Biochemist: The target is an NADPH-dependent FMN reductase-like domain-containing protein from Bacillales.

Its sequence: MHITLIAGSNRHHAISTSILRYIENLLKSNNIPVSFIDLAAVQLPLFSPDSEVVPKEAELLITSVEHADGIILGTPEYHGSISGTLKNALDYLDNRHVAGKPFLTVSSAGGPLGVSSLLHLQSIIRNLHGIHCPEWISVGEGQSIFDPNGLPQDKEILGRIDQAVERFIALVKKLGHDSKHSEKVMMET

The starting minibinder: DEDEDEEEKELFRELASAAFALAAEVAEEEEEGDGENAEELKKEADELFDAAYDFYKRRRRRR

Folding the sequences together gives this model.
Amino acid sequence: MHITLIAGSNRHHAISTSILRYIENLLKSNNIPVSFIDLAAVQLPLFSPDSEVVPKEAELLITSVEHADGIILGTPEYHGSISGTLKNALDYLDNRHVAGKPFLTVSSAGGPLGVSSLLHLQSIIRNLHGIHCPEWISVGEGQSIFDPNGLPQDKEILGRIDQAVERFIALVKKLGHDSKHSEKVMMET
Amino acid sequence: DEDEDEEEKELFRELASAAFALAAEVAEEEEEGDGENAEELKKEADELFDAAYDFYKRRRRRR
């Protein structure tokens, strides 16, 4: 099992990125291999359908997603939607890369909750033929999940994150097992 | 071929994951203001990105 995390903020140390770093550590502590793509650190050119060449960073992101059994997306909420940085990364993807794969979504908002961005992600994932995990993670303004040193401090929010991740991993195991069996049978005949 | 393909996928994931991880470390070093260390790490990250990309391109040329 391999999980790819995409941190969709273009701000270093964003709240949504910190949540994904927490999830990364949780997965690693359970011996689950991860790839962490920080879009604040890896700049992707604006997607263009007219471009004949896909940049190397975008090719590596696409292939990392294609080789993953499950994907975790994190984003701040900008204007009731996902970041432009995350949307640009998703524009490089095709249903061939992600169809039938489970997604866990994470949003941080400046308002009460980041539900609008999560609904937009659900629509994007459905259009890509991905499977949106029923659980999602929403953190609103004024929720202090981590202390100034980045250590977890809100047990209730962290408990919700842990539970959502646990259920997501259970979904990944079920879907990845069936997908790999079907693929092997087809290739062997 | 299937065993070889799975081994190649794992190697790609390791190279790409290392390249992405090093890019995040470069961004950290740039924020801390250690420009010489950040520049050295950036060269290493570029080499890892190139290695992963060349491995990916080699597969596509064969198939």

What is the site like?

Structural biologist: It spans a target helix carrying L60, T63 and H67, the neighboring strands, and loops around H12 and A41. Binder F12, F20 and F49 gather around target L60, while binder D50 and R60 pair with target K56 and E59. All structures and binding effects here are computed estimates, untested by experiment.

Biochemist: Is the F12->S/F20->I mutant predicted to strengthen or weaken binding?

Structural biologist: It is predicted to weaken it greatly, so we keep the start. In the binder's first helix, F12 rests against target L60, T63 and H67, and F20 against target I37, V42, L60 and L61. The mutant has no reliable placement, plausibly because both rings are gone.

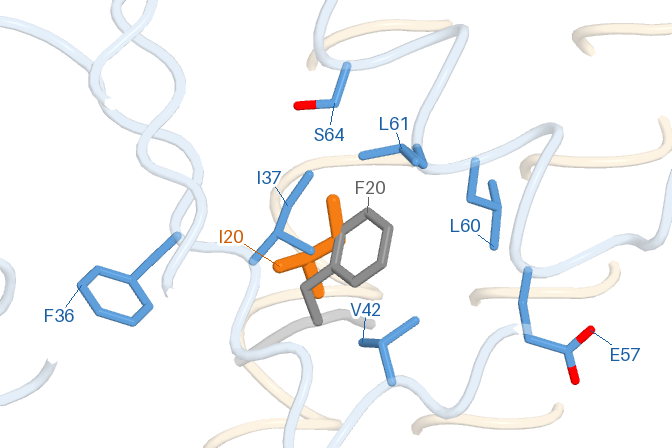
F20->I, with the old side chain gray, the new one orange, and target residues including I37, V42 and L60 blue. The close-ups each come from a single predicted structure, whose polar contacts are dashed; the text follows the consensus of the predictions, so the two can differ.

Biochemist: What would you expect from S17->T/F20->I?

Structural biologist: Expect much weaker binding, so the start stays. Binder S17 hydrogen-bonds to the target's V34 backbone, but the mutant's contacts are uncertain. Both mutants so far share isoleucine at 20, which makes it a suspect without isolating it.

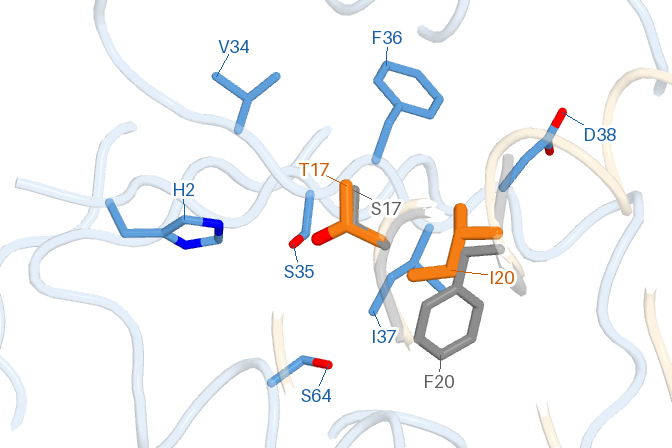
S17->T/F20->I laid onto the earlier pose, near target V34, S35 and I37.

Biochemist: What's the likely effect of R13->F/S17->N?

Structural biologist: A predicted gain, making this the running best. Binder F13 gives up arginine's hydrogen bond to the target's H67 backbone, but touches target S64 as well as H2 and H67. Binder N17 keeps the bond to target V34 and adds one to S35. Either change could be responsible.

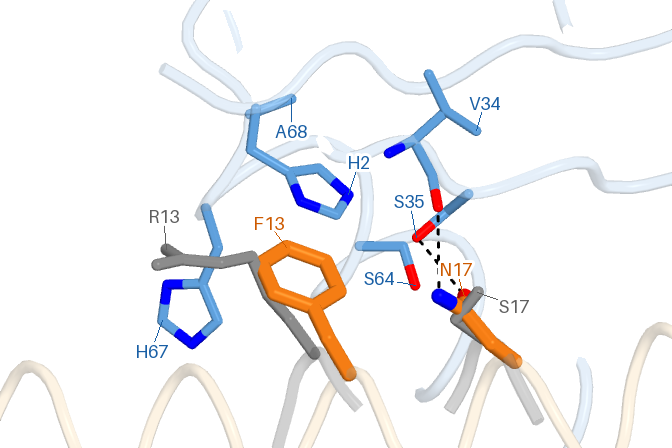
R13->F/S17->N with target H2, V34, S35, S64 and H67.

Biochemist: After K9->R/Y56->W, is the binder predicted to attach better?

Structural biologist: No, about as before, so neither is kept. Binder R9 adds a salt bridge to target D69 and a bond to the H67 backbone. At binder position 56, the hydrogen bond moves from target E59 to T63. Binder F12 loses contact with target L60, perhaps offsetting the additions.

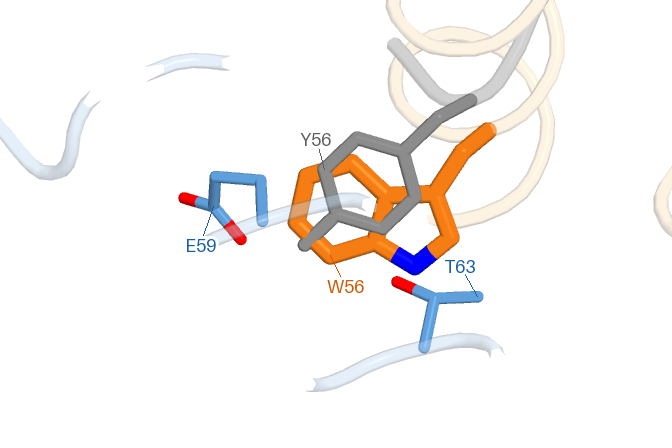
Y56->W beside target E59 and T63.

Biochemist: Does F13->Y/F49->M improve predicted binding?

Structural biologist: No, it is far worse, with no dependable pose, and both are dropped. F49, on the binder's second helix, covers target V42, K56, E57 and L60. Methionine may fill that space poorly, or tyrosine's hydroxyl may fit badly near target H2 and S64.

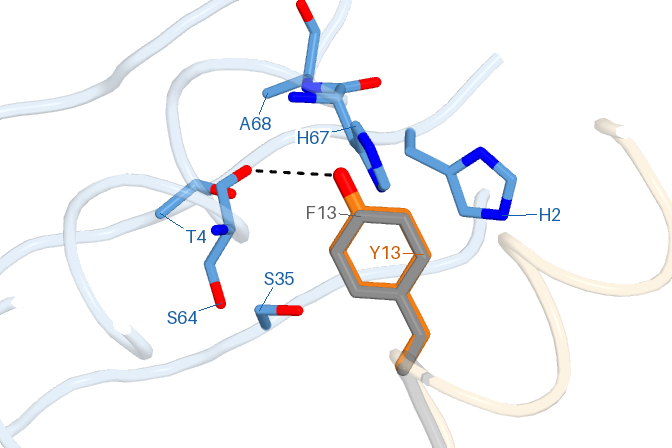
F13->Y among target H2, S64 and H67.

Biochemist: Is N17->H/Y53->M predicted to strengthen or weaken binding?

Structural biologist: It is predicted to weaken it sharply, so the running best stands. Binder H17 still bonds to target V34 but loses S35, while binder M53 keeps target E59 and L60 but loses K56. Asparagine's compact amide may suit the strand better than a ring.

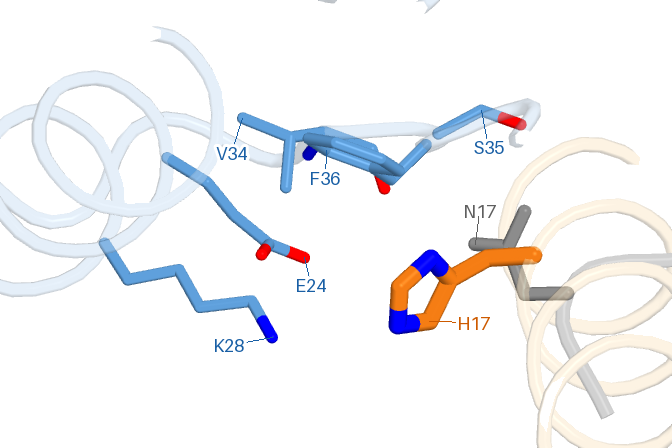
N17->H next to target V34, S35 and F36.

Biochemist: What would you expect from D3->E/A45->R?

Structural biologist: Expect roughly unchanged binding. Neither binder position makes lasting contact with the target, before or after, and neither replacement is retained.

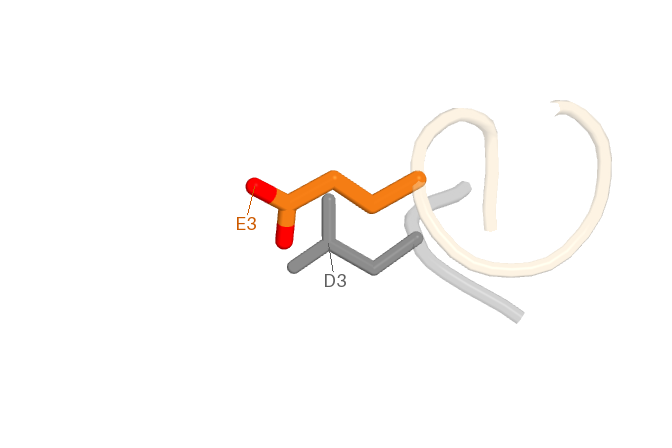
D3->E, with no target residue near enough to draw.

Biochemist: What's the likely effect of A27->Y/G35->L?

Structural biologist: A predicted gain in binding, and both carry forward. Binder A27 reaches only target A41, whereas tyrosine spans H12, A40 and A41 and hydrogen-bonds to the H12 backbone. Bridging those loops is a plausible cause, though binder L35, which stays off the target, could help indirectly.

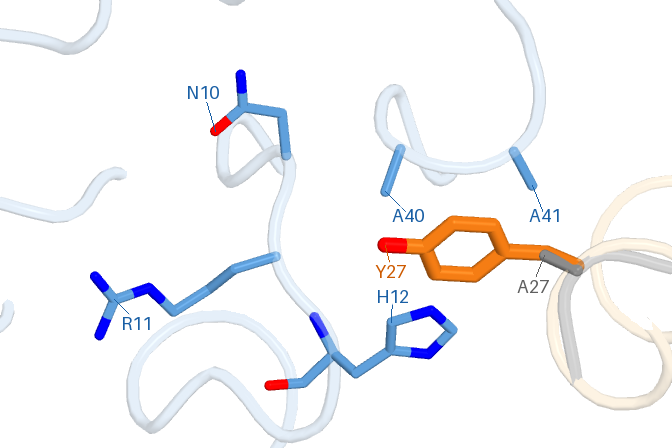
A27->Y with target H12, A40 and A41.

Biochemist: After A23->Y/Y53->E, is it expected to attach better?

Structural biologist: No, it is predicted to attach less well, and we keep neither. Binder Y23 touches target V42 in addition to A41. However, binder E53 trades tyrosine's packing against target E59 for a nearby like charge, which probably repels.

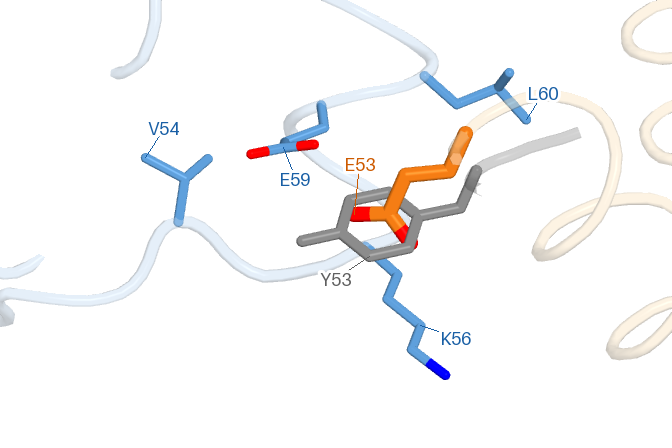
Y53->E near target K56, E59 and L60.

Biochemist: Does A16->G/F49->L improve predicted binding?

Structural biologist: No, it becomes far worse, and both are discarded. Binder A16 and F49 both touch target L60, and the mutant cannot be placed with confidence. Glycine may loosen the first helix, while leucine, like methionine earlier, may be a poor substitute for the broad ring at 49.

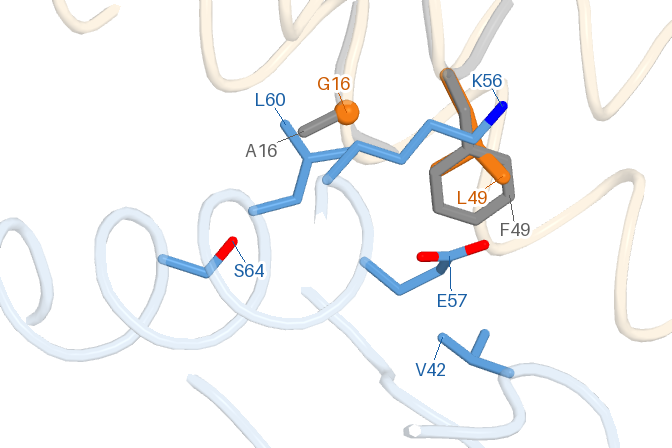
A16->G/F49->L with target V42, K56, E57 and L60.

Biochemist: Is F12->Q/Y27->Q predicted to strengthen or weaken binding?

Structural biologist: It is predicted to weaken it, so both rings stay. Binder Q12 replaces packing across target L60, T63, S64 and H67 with a hydrogen bond to T63. Binder Q27 still covers the target loops and bonds to H12 and the A40 backbone, so I suspect position 12 more.

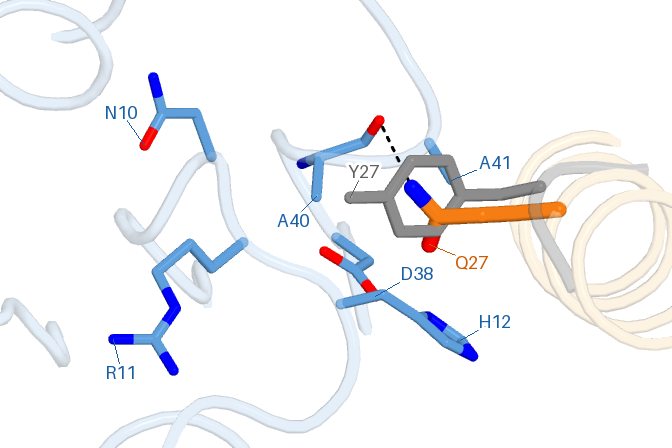
Y27->Q with target H12, A40 and A41.

Biochemist: What would you expect from E31->M/Y56->E?

Structural biologist: A large gain is expected, and this becomes the running best. Binder M31 still lies against target H12 but loses hydrogen bonds to H12 and H13. Binder E56 leaves target E59 and keeps T63. The new contacts appear nearby: binder E28 bonds to target H12, and binder R60 bonds to target T63 and pairs with E66. The replacements may let those neighbors settle better, though neither can be credited alone.

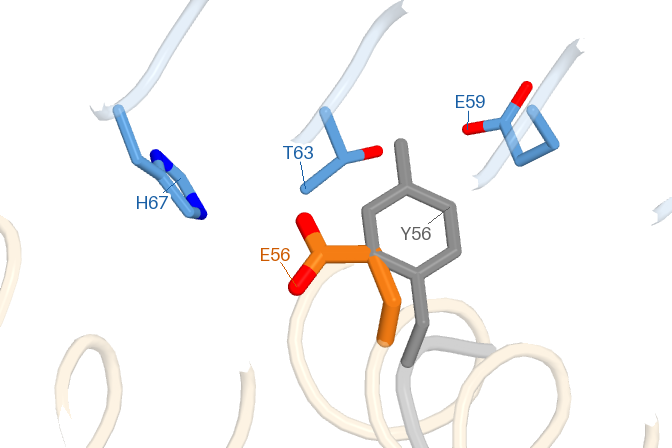
Y56->E near target E59, T63 and H67.

Biochemist: What's the likely effect of F13->R/R60->K?

Structural biologist: A predicted loss, so neither is kept. Binder R13 touches target H2 but loses the ring's contacts with S64 and H67. Binder K60 holds the salt bridge to target E59 but gives up E66 and T63, perhaps because its amine cannot span partners as arginine's broad tip does.

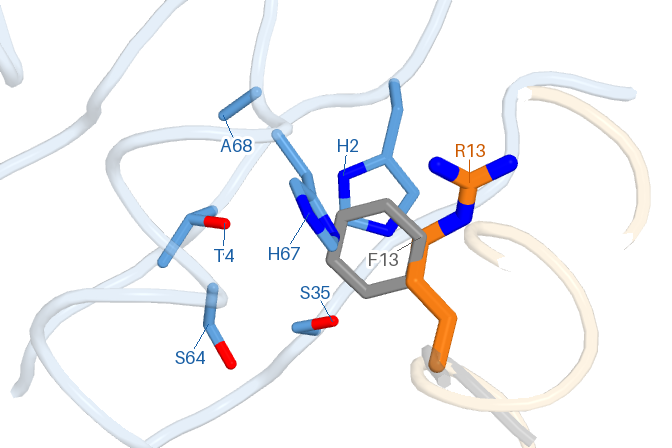
F13->R among target H2, S64 and H67.

Biochemist: After E4->Y/D50->P, is it predicted to attach better?

Structural biologist: No, far less well in the prediction, with no trustworthy pose, so both are dropped. Binder E4 has no lasting target contact, but binder D50 forms a salt bridge with target K56. Proline removes that charge and probably distorts the helix right beside binder F49.

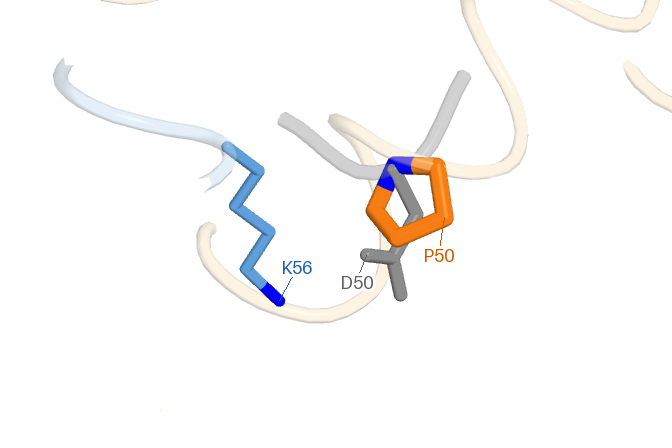
D50->P laid onto the earlier pose, beside target K56.

Biochemist: Does Y27->A/E56->K improve predicted binding?

Structural biologist: No, it makes it worse, and the running best stands. Binder A27 retains only target A41, losing H12 and A40. Binder K56 gains a salt bridge to target E59, but binder R60 loses target T63 and E66, and binder E28 loses target H12. The new charge pair apparently cannot repay those losses.

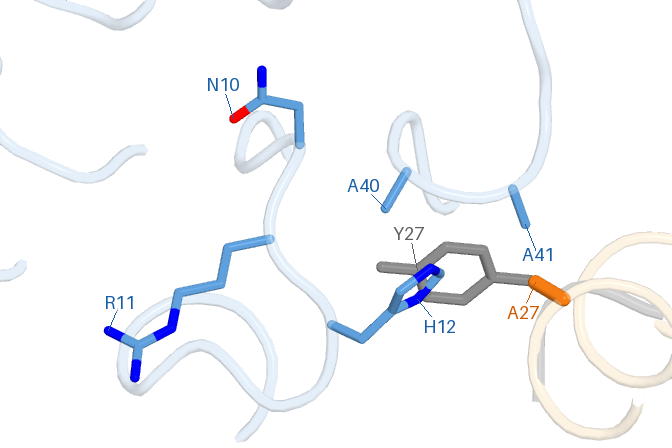
Y27->A with target H12, A40 and A41.

Biochemist: Is L11->T/K57->M predicted to strengthen or weaken binding?

Structural biologist: It is predicted to strengthen it, and both carry forward. Binder M57 rests against target E59, where lysine has no steady contact, although binder R60 loses its bridge to target E66. The added packing may explain the gain, but position 11, off the target either way, could contribute indirectly.

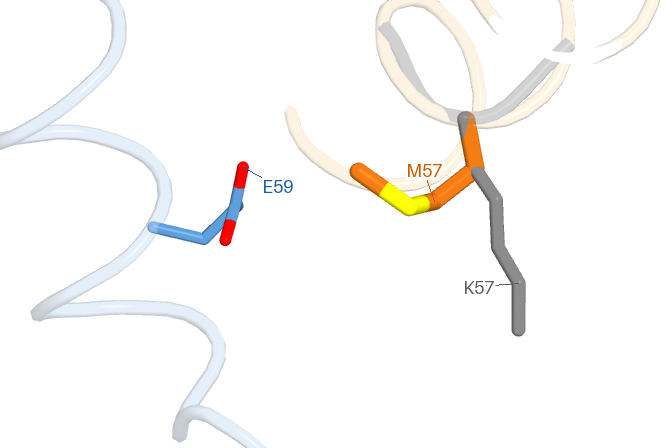
K57->M beside target E59.

Biochemist: What would you expect from D3->E/A24->S?

Structural biologist: Expect roughly unchanged binding, so neither is retained. Binder position 3 again stays off the target. Binder A24 only grazes target R21 and A41, while serine hydrogen-bonds to R21. That bond may do little more than replace one to water.

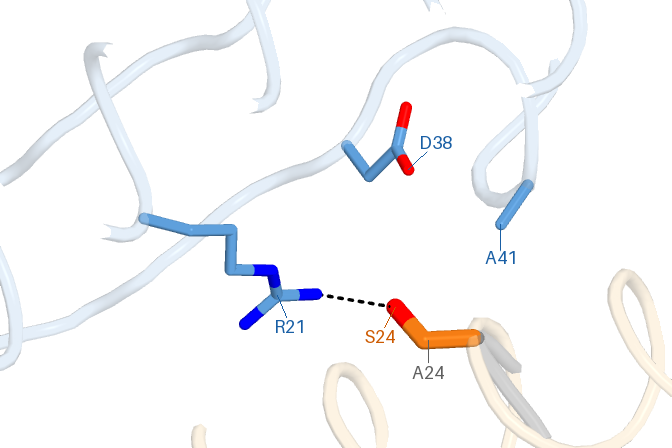
A24->S near target R21, D38 and A41.

Biochemist: Which design is best overall?

Structural biologist: The one carrying L11->T/R13->F/S17->N/A27->Y/E31->M/G35->L/Y56->E/K57->M. It is predicted to bind far better than the start, with a confidently modeled interface.

Its sequence: DEDEDEEEKETFFELANAAFALAAEVYEEEMEGDLENAEELKKEADELFDAAYDFEMRRRRRR

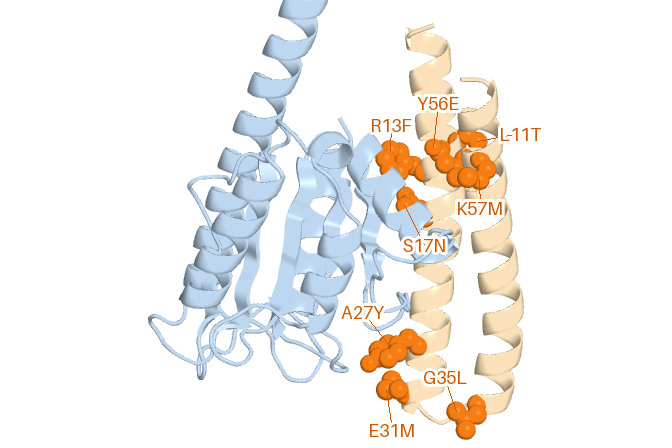
The final complex, with the target pale blue, the binder pale orange, and side chains that differ from the start as orange spheres.

Biochemist: So what does this target want from a binder?

Structural biologist: The predictions favor an aromatic core, with binder F12, F20 and F49 around target L60 and a small A16 alongside. They also favor binder F13 against target H2, S64 and H67, a compact amide at binder 17 for target V34 and S35, and binder Y27 across the target's H12 and A41 loops, with binder E28 and M31 nearby. On the second helix, they favor binder D50 and R60 opposite target K56 and E59, binder Y53 and M57 packing against target E59, and binder E56 by target T63.

Because the replacements come in pairs, the warnings are inferences: avoid trading the core rings for smaller or polar side chains, putting glycine or proline in the contacting stretches of helix, or placing an acid at binder 53 beside target E59. An extra hydrogen bond or salt bridge at the rim does not guarantee a predicted gain.